User: What surface does this antibody Fv cover on its target, an acyl-CoA thioester hydrolase from Pedobacter?

Target: MYAHETTLRVRYGETDAMGYVYHGNYAEWLEVARVELLREIGMPYTCFEELDIIMPVREMSIRYLKPAHYDELITIRTFLDQLPALRVQLRYELYNEGKELISTAQVLLVPYDRSRKRPCLPPEHFLKLLNPYFGEVVPENLLEYL

Starting design: VH: QVQLQQSGPELVRPGASVKMSCKASGYDFTNYIMHWVKQRPGQALEWIGMIVPINDKITLNQKFRGKATLNVDKSSNTAYMQLSSLTSEDSAVYYCARMVGEKDYWGQGTTLTVSS VL: DIQMTQSPASLSASVGETVTITCRASENVFKELTWYQQKQGKSPQLLVYNIDNLKEGVPSRFSGSGSGTQFSLKINSLQPEDFGGYFCQHLTNSRSTFGGGTKLEVK

Structure prediction before any mutation:
């Protein structure tokens, strides 16, 4: 398993007239956390772009348990429970300053090779950076199969 | 056969430094994290930290920052730990270990004695 | 850092008895909970990983259970070789904590 933690502070523009965070802004928070997770692994998203690989979101689910308010510090825990392959599954937990769980989420991404116009495995170097945390080795012939 | 062969016992004076080794064999060294663990006589295990051989990324227990230094030599499949500014509190058995699900393997331990 | 509180610290039992060792985490550790056995003068030996997965070759009389912050290792029908030390561990890519340990001694 690989886990990452980042924090962000709720901005005024993210809240509604009641001072509660609009639910759509949670999706942007999940993206921030995902980008920072990739950076910590050692292959930031810009490296995927250089290989002409994108990672579109195929599915997203968010459960809202408690509201978030302007100027709160939110802690986002992001988890890779499985070594990524043709699918990249992310699990999220969001906490307020009181360490209360305020939201959970799941995001499914599908790596896509823009040059070949088809789904692909993540880059080999990305998998090699992650493998020590899962103890699995992706066979090189599988990487070529697609 | 996976093996983690650790360097022999060390007897050192307070204030000195010591460097111990953990030679790995029977697996691809760069595919697995190496952990280091301290155990004082009759006491619990204490996690020191870990190093990722493929990119030299080090994560230390806060308690050991400034005490322990980790590195690897990928050409010899060997992990190293240096302990600095030794005191009697550093007298322990030190293990290297690979800790990934069922693929868990431990070295035999290196005994460090810090004696004035 | 996460604290791992293991109990009991010492336990006396007879061959054939069933014993339970518990481990409490100060925070949710999800499935990142491991159990080790350690014989005196030996390196730790993996028993259970991810709460309830037995390592290959570990006798089925060992079982792990729990979730969140509360975990247990159960040993059914103790054998002479089961006496020794037991430790829980939480491990992630950023930190690890061991429990204080349990000495399981023959009564």
């Amino acid at each position: 398993m690989y886990a990452h933690e980042t924090t962000l502070r709720v901005r005024y523009g993210e809240t509604d007239a009641m001072g509660y965070v609009y639910h759509g802004n949670y999706a942007e928070w999940l993206e921030v956390a995902r980008v920072e997770l990739l950076r910590e692994i050692g292959m930031p998203y810009t490296c995927f772009e250089e290989l002409d690989i994108i990672m579109p979101v195929r599915e997203m689910s968010i459960r809202y348990l408690k509201p978030a308010h302007y100027d709160e510090l939110i802690t986002i825990r992001t988890f890779l429970d499985q070594l990524p392959a043709l699918r990249v599954q992310l699990r999220y937990e969001l906490y307020n300053e009181g360490k209360e769980l305020i939201s959970t989420a799941q995001v499914l991404l599908v790596p896509y090779d823009r040059s070949r116009k088809r789904p692909c495995l993540p880059p080999e170097h990305f998998l090699k950076l992650l493998n020590p945390y899962f103890g699995e080795v992706v066979p090189e012939n599988l990487l070529e199969y697609l | 056969q996976v093996q983690l062969q650790q360097s022999g016992p060390e007897l050192v004076r307070p204030g000195a430094s010591v460097k111990m080794s953990c030679k790995a064999s029977g697996y691809d060294f760069t595919n697995y994290i190496m952990h280091w663990v301290k155990q004082r006589p009759g006491q619990a295990l204490e996690w020191i930290g870990m190093i990722v051989p493929i990119n030299d990324k080090i994560t230390l227990n806060q308690k050991f920052r400034g005490k322990a230094t980790l590195n690897v030599d990928k050409s010899s499949n060997t992990a190293y730990m240096q302990l600095s500014s030794l005191t009697s509190e550093d007298s322990a058995v030190y293990y290297c270990a690979r800790m990934v699900g069922e693929k868990d393997y431990w070295g035999q331990g290196t005994t460090l004695t810090v004696s004035s | 850092d996460i604290q791992m509180t293991q109990s009991p610290a010492s336990l006396s039992a007879s061959v054939g008895e069933t014993v339970t060792i518990t481990c409490r985490a100060s925070e949710n550790v999800f499935k990142e909970l491991t159990w080790y056995q350690q014989k005196q003068g030996k390196s730790p030996q993996l028993l259970v990983y991810n709460i309830d997965n037995l390592k290959e070759g570990v006798p089925s009389r060992f079982s792990g259970s729990g979730s969140g912050t509360q975990f247990s290792l159960k040993i059914n029908s103790l054998q002479p070789e089961d006496f020794g030390g037991y430790f829980c561990q939480h491990l992630t890519n950023s930190r690890s904590t061991f429990g204080g340990g349990t000495k399981l001694e023959v009564k």

Expert: It covers the target's N-terminus, neighbouring strands and a largely helical stretch from Lys128 to Gly135. Antibody residues are marked VH or VL, unmarked residues are the target's, and numbering is sequential along each chain. The structures, and every verdict on binding, are computed rather than measured.

User: VH Asn55, in CDR-H2, rests against Leu129. What does VH Asn55Leu do?

Expert: It is predicted to impair binding severely, so the starting design stays. The mutant has no reliably modelled complex, leaving the cause unclear.

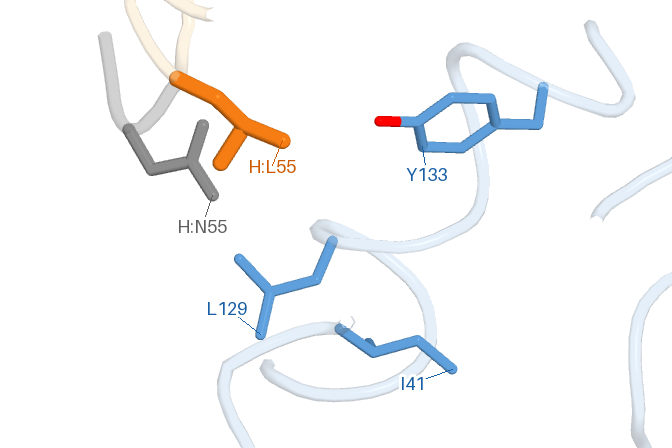
VH Asn55Leu is shown with the old side chain gray, the new one orange, and target Ile41, Leu129 and Tyr133 blue. In every panel, a dashed line is a polar contact in that particular model; the description keeps to bonds found in a majority of the models.

User: VL Glu32, in CDR-L1, touches Met1. How about VL Glu32Tyr?

Expert: This ranks better and becomes the best design so far. Tyrosine keeps the Met1 contact and hydrogen-bonds to Asp81, an acid that probably prefers a neutral donor to another negative charge. VL Thr92 now meets Met1, VL Phe30 shifts from Phe79 and Glu93 to Asp81, and VH Asn55 loosens from Leu129.

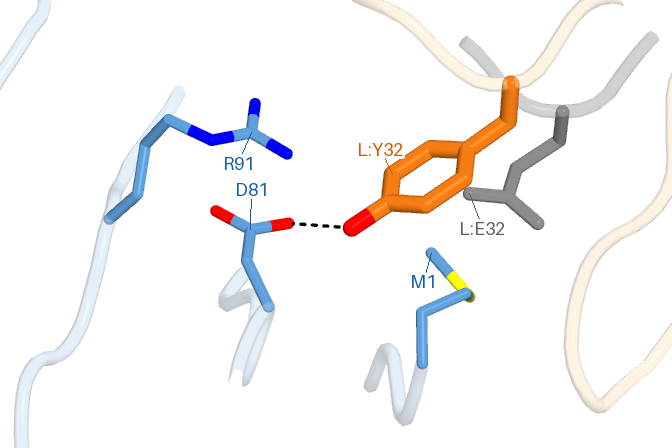
VL Glu32Tyr appears with target Met1, Asp81 and Arg91.

User: VL Phe30 now lies against Asp81 and Arg91. What happens with VL Phe30Leu?

Expert: The mutant ranks far worse. Leucine contacts Phe79 instead, and added VH contacts with Leu129 and the Glu40 backbone do not compensate. A broad, flat ring may fit against Arg91 better than a branched chain.

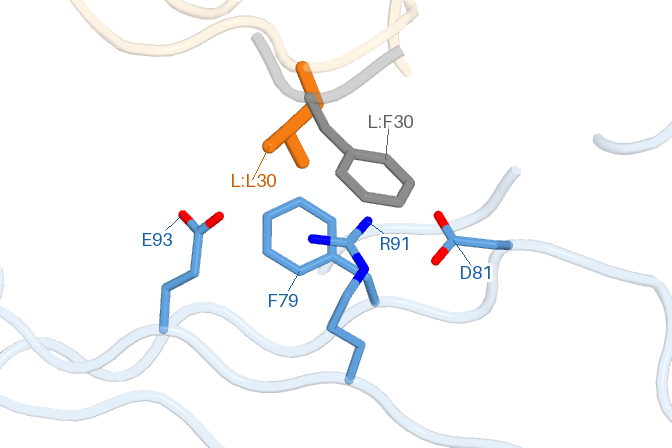
VL Phe30Leu appears with target Phe79, Asp81, Arg91 and Glu93.

User: And VL Tyr32Arg, replacing the partner of Met1 and Asp81?

Expert: Predicted binding is greatly impaired, and no dependable arrangement emerges. Arginine could in principle pair with Asp81, but opposite charge apparently cannot stand in for tyrosine's shape.

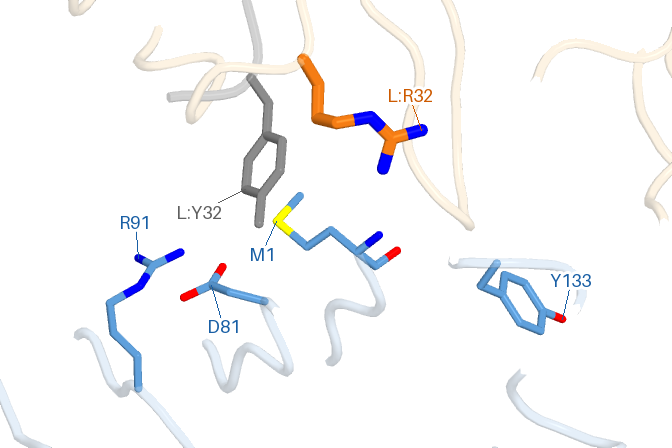
VL Tyr32Arg appears with target Met1, Asp81, Arg91 and Tyr133.

User: In CDR-L3, VL Asn93 touches Tyr2, Ala3 and Tyr133 and hydrogen-bonds to the Ala3 backbone. How does VL Asn93Thr fare?

Expert: It ranks far worse, with the antibody's placement uncertain. Threonine branches close to the backbone, which might crowd this spot.

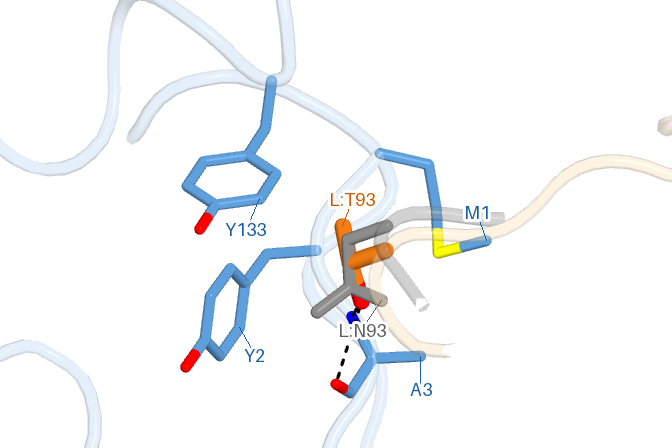
VL Asn93Thr appears with target Met1, Tyr2, Ala3 and Tyr133.

User: VH Asn55 only grazes Leu129 at this point. What about VH Asn55Ile?

Expert: This substitution is predicted to impair binding sharply and yields no trustworthy complex. Together with the leucine result, it hints that the loop needs asparagine's polarity or backbone preferences, despite the hydrophobic neighbour.

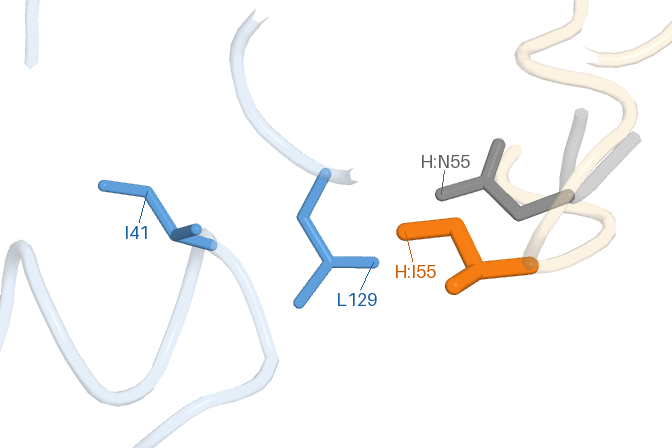
VH Asn55Ile appears with target Ile41 and Leu129.

User: VL Tyr32 contacts Met1 and bonds to Asp81. What does VL Tyr32Phe do?

Expert: It ranks far worse and cannot be placed with confidence. Only the hydroxyl is removed, which suggests that the hydrogen bond to Asp81 matters greatly.

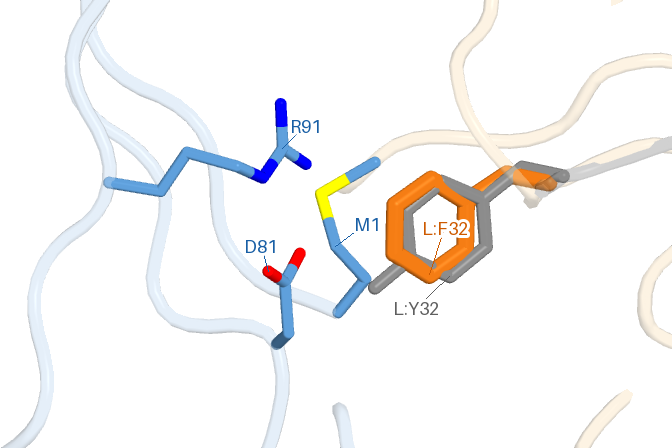
VL Tyr32Phe appears with target Met1, Asp81 and Arg91.

User: What about VL Asn93Ser, where asparagine meets Tyr2, Ala3 and Tyr133?

Expert: It is predicted to improve binding and joins VL Glu32Tyr in the best design so far. Serine retains the Ala3 backbone bond and both tyrosine contacts, plausibly fitting more easily than asparagine or branched threonine. Meanwhile, VH Asn55 returns to Leu129, VH Lys57 hydrogen-bonds to Tyr2, and VH Lys103 forms a salt bridge with Glu136.

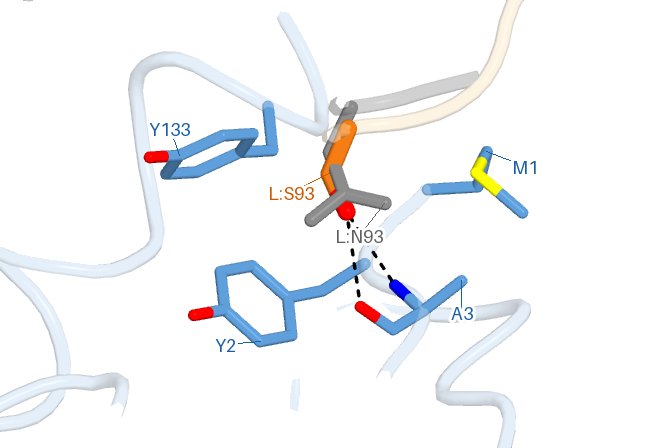
VL Asn93Ser appears with target Met1, Tyr2, Ala3 and Tyr133.

User: VH Asn31, in CDR-H1, brushes Asn131, Pro132 and Glu136. What comes of VH Asn31Asp?

Expert: Predicted binding is essentially unchanged, and the substitution is not kept. Aspartate skims Asn131, Pro132 and Val137, while the VH Lys103 bridge to Glu136 disappears. A similarly shaped residue seems tolerable at this edge.

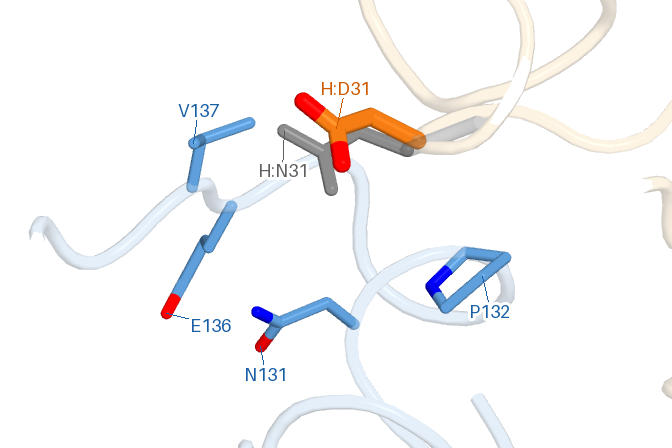
VH Asn31Asp appears with target Asn131, Pro132, Glu136 and Val137.

User: And VH Asn31Thr, starting from those same light contacts?

Expert: That mutant ranks worse. Threonine just reaches Asn131 and Pro132, and the Glu136 bridge is lost. Aspartate loses it too without penalty, so the contacts do not explain the difference.

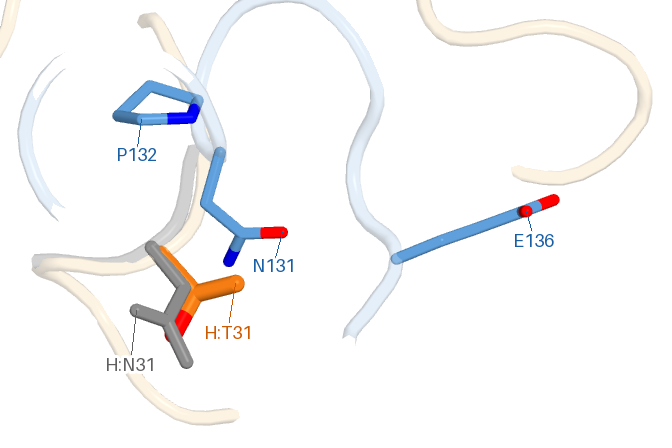
VH Asn31Thr appears with target Asn131, Pro132 and Glu136.

User: VH Ile54, in CDR-H2, leans on Lys128. How does VH Ile54Asp do?

Expert: It is predicted to impair binding. Aspartate forms a salt bridge with Lys128, but the Leu129 packing and Glu136 bridge are lost. The new charge pair may not repay the cost of shedding water and giving up nonpolar contact.

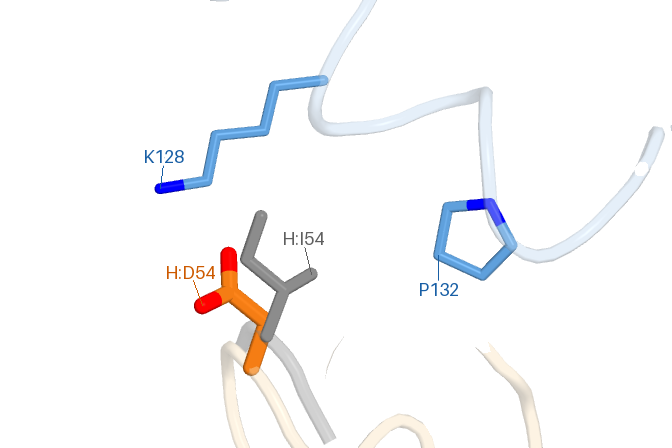
VH Ile54Asp appears with target Lys128 and Pro132.

User: VL Ser93 sits against Tyr2 and Tyr133 and bonds to Ala3. What about VL Ser93Gly?

Expert: Glycine ranks worse. A backbone-to-backbone hydrogen bond with Met1 replaces serine's contacts. Smallness alone seems insufficient, and serine probably contributes through its hydroxyl.

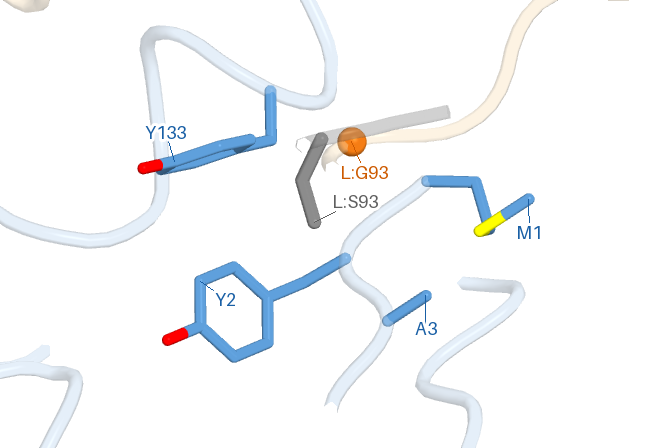
VL Ser93Gly appears with target Met1, Tyr2, Ala3 and Tyr133.

User: What does VL Tyr32Leu do at the contact with Met1 and Asp81?

Expert: It is predicted to impair binding heavily, with no convincing bound structure. Leucine lacks both ring and hydroxyl, so hydrophobicity beside Met1 is apparently not enough.

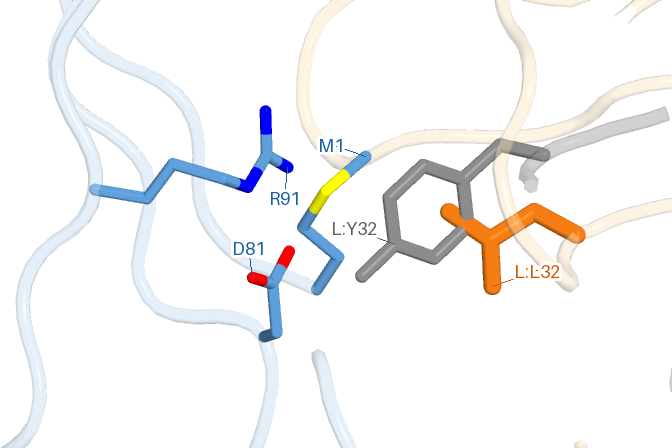
VL Tyr32Leu appears with target Met1, Asp81 and Arg91.

User: VL Thr92, in CDR-L3, also contacts Met1. What happens with VL Thr92Tyr?

Expert: The mutant ranks worse. Tyrosine keeps Met1, reaches Phe79 and hydrogen-bonds to Arg91 and Glu93. However, VH Lys57 and VL Ser93 lose their hold on Tyr2, as does VH Asn55 on Leu129. The larger residue may win local contacts by displacing the rest of the antibody.

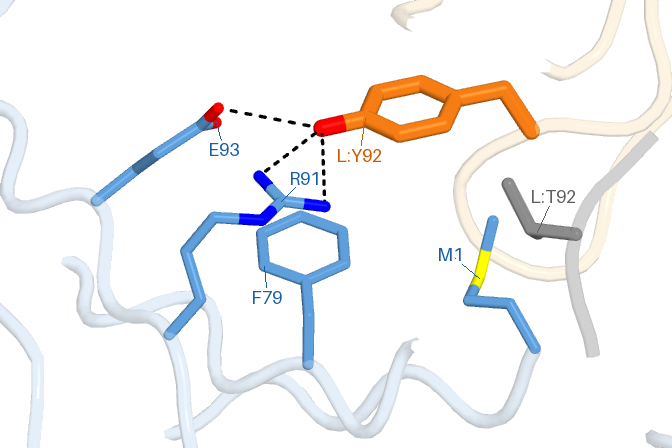
VL Thr92Tyr appears with target Met1, Phe79, Arg91 and Glu93.

User: Its neighbour VL Leu91 hardly reaches Met1. How about VL Leu91Met?

Expert: Binding is predicted to improve, making this the best design so far. Methionine also only grazes Met1, and the Glu136 bridge is lost, so the contacts offer no explanation. Its flexible chain might help CDR-L3 settle.

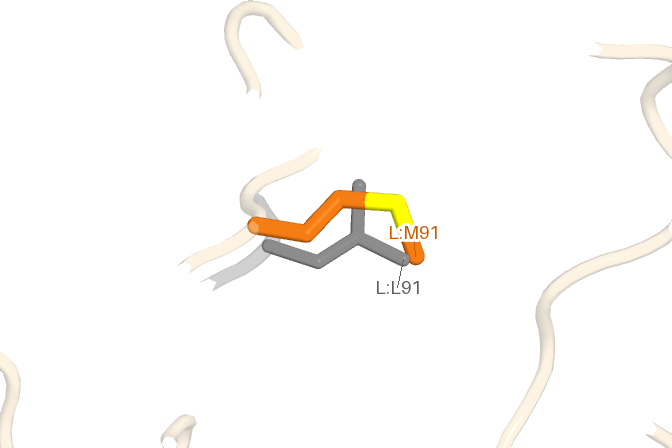
VL Leu91Met appears with no target residue close enough to draw.

User: And VL Tyr32Gln, where tyrosine still engages Met1 and Asp81?

Expert: It ranks far worse. Glutamine keeps the Met1 contact but makes no bond to Asp81, probably because it lacks tyrosine's reach and rigidity.

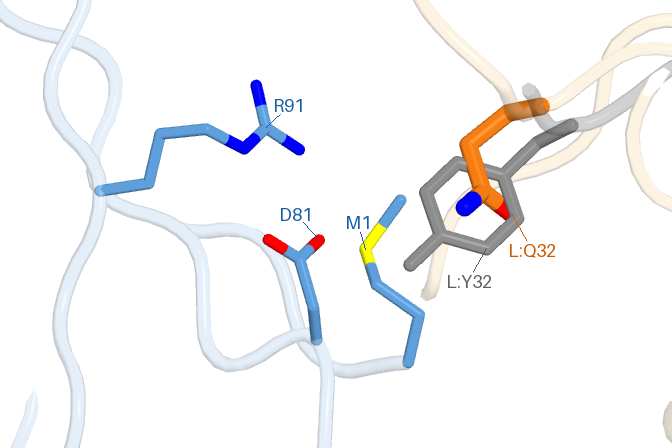
VL Tyr32Gln appears with target Met1, Asp81 and Arg91.

User: Which design is best overall?

Expert: The one carrying VL Glu32Tyr + Leu91Met + Asn93Ser, with VH unchanged. It ranks far better than the start, and its interface is predicted with confidence.

Final design: VH: QVQLQQSGPELVRPGASVKMSCKASGYDFTNYIMHWVKQRPGQALEWIGMIVPINDKITLNQKFRGKATLNVDKSSNTAYMQLSSLTSEDSAVYYCARMVGEKDYWGQGTTLTVSS VL: DIQMTQSPASLSASVGETVTITCRASENVFKYLTWYQQKQGKSPQLLVYNIDNLKEGVPSRFSGSGSGTQFSLKINSLQPEDFGGYFCQHMTSSRSTFGGGTKLEVK

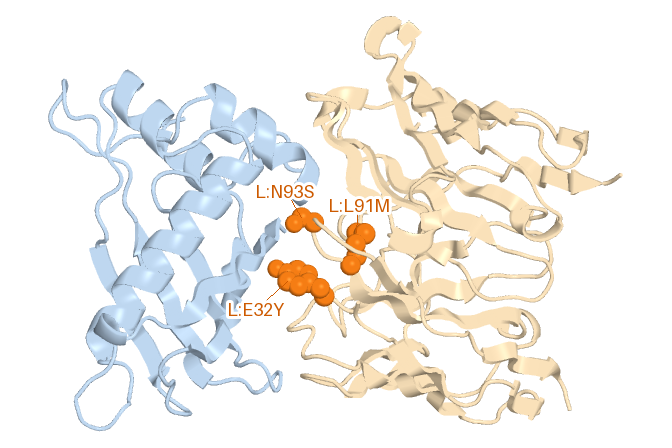
The whole complex shows the target pale blue and the antibody pale orange, with VL Glu32Tyr + Leu91Met + Asn93Ser as orange spheres.

User: What does this target want from a binder?

Expert: Around the N-terminus and strands, the predictions favor VL Tyr32, covering Met1 with a hydroxyl reaching Asp81, and aromatic VL Phe30 against Arg91. They also favor small, polar VL Ser93 bonding to the Ala3 backbone, compact VL Thr92 on Met1 and, for unclear reasons, VL Met91.

Along the helical stretch, the modelled interface relies on nonpolar VH Ile54 against Lys128 and polar VH Asn55 beside Leu129. VH Tyr32, VH Ile33, VH Val52 and VH Val100 cover Pro132 through Gly135, while VH Lys57 and VH Lys103 supply hydrogen bonds, though substitutions at these six positions are untested.

The predictions argue most strongly against replacing VL Tyr32, or placing leucine at VL 30, threonine at VL 93 or branched hydrophobic residues at VH 55. They also disfavor glycine at VL 93, threonine at VH 31, and bulk at VL 92 or an acid at VH 54 that adds local contacts while others are lost.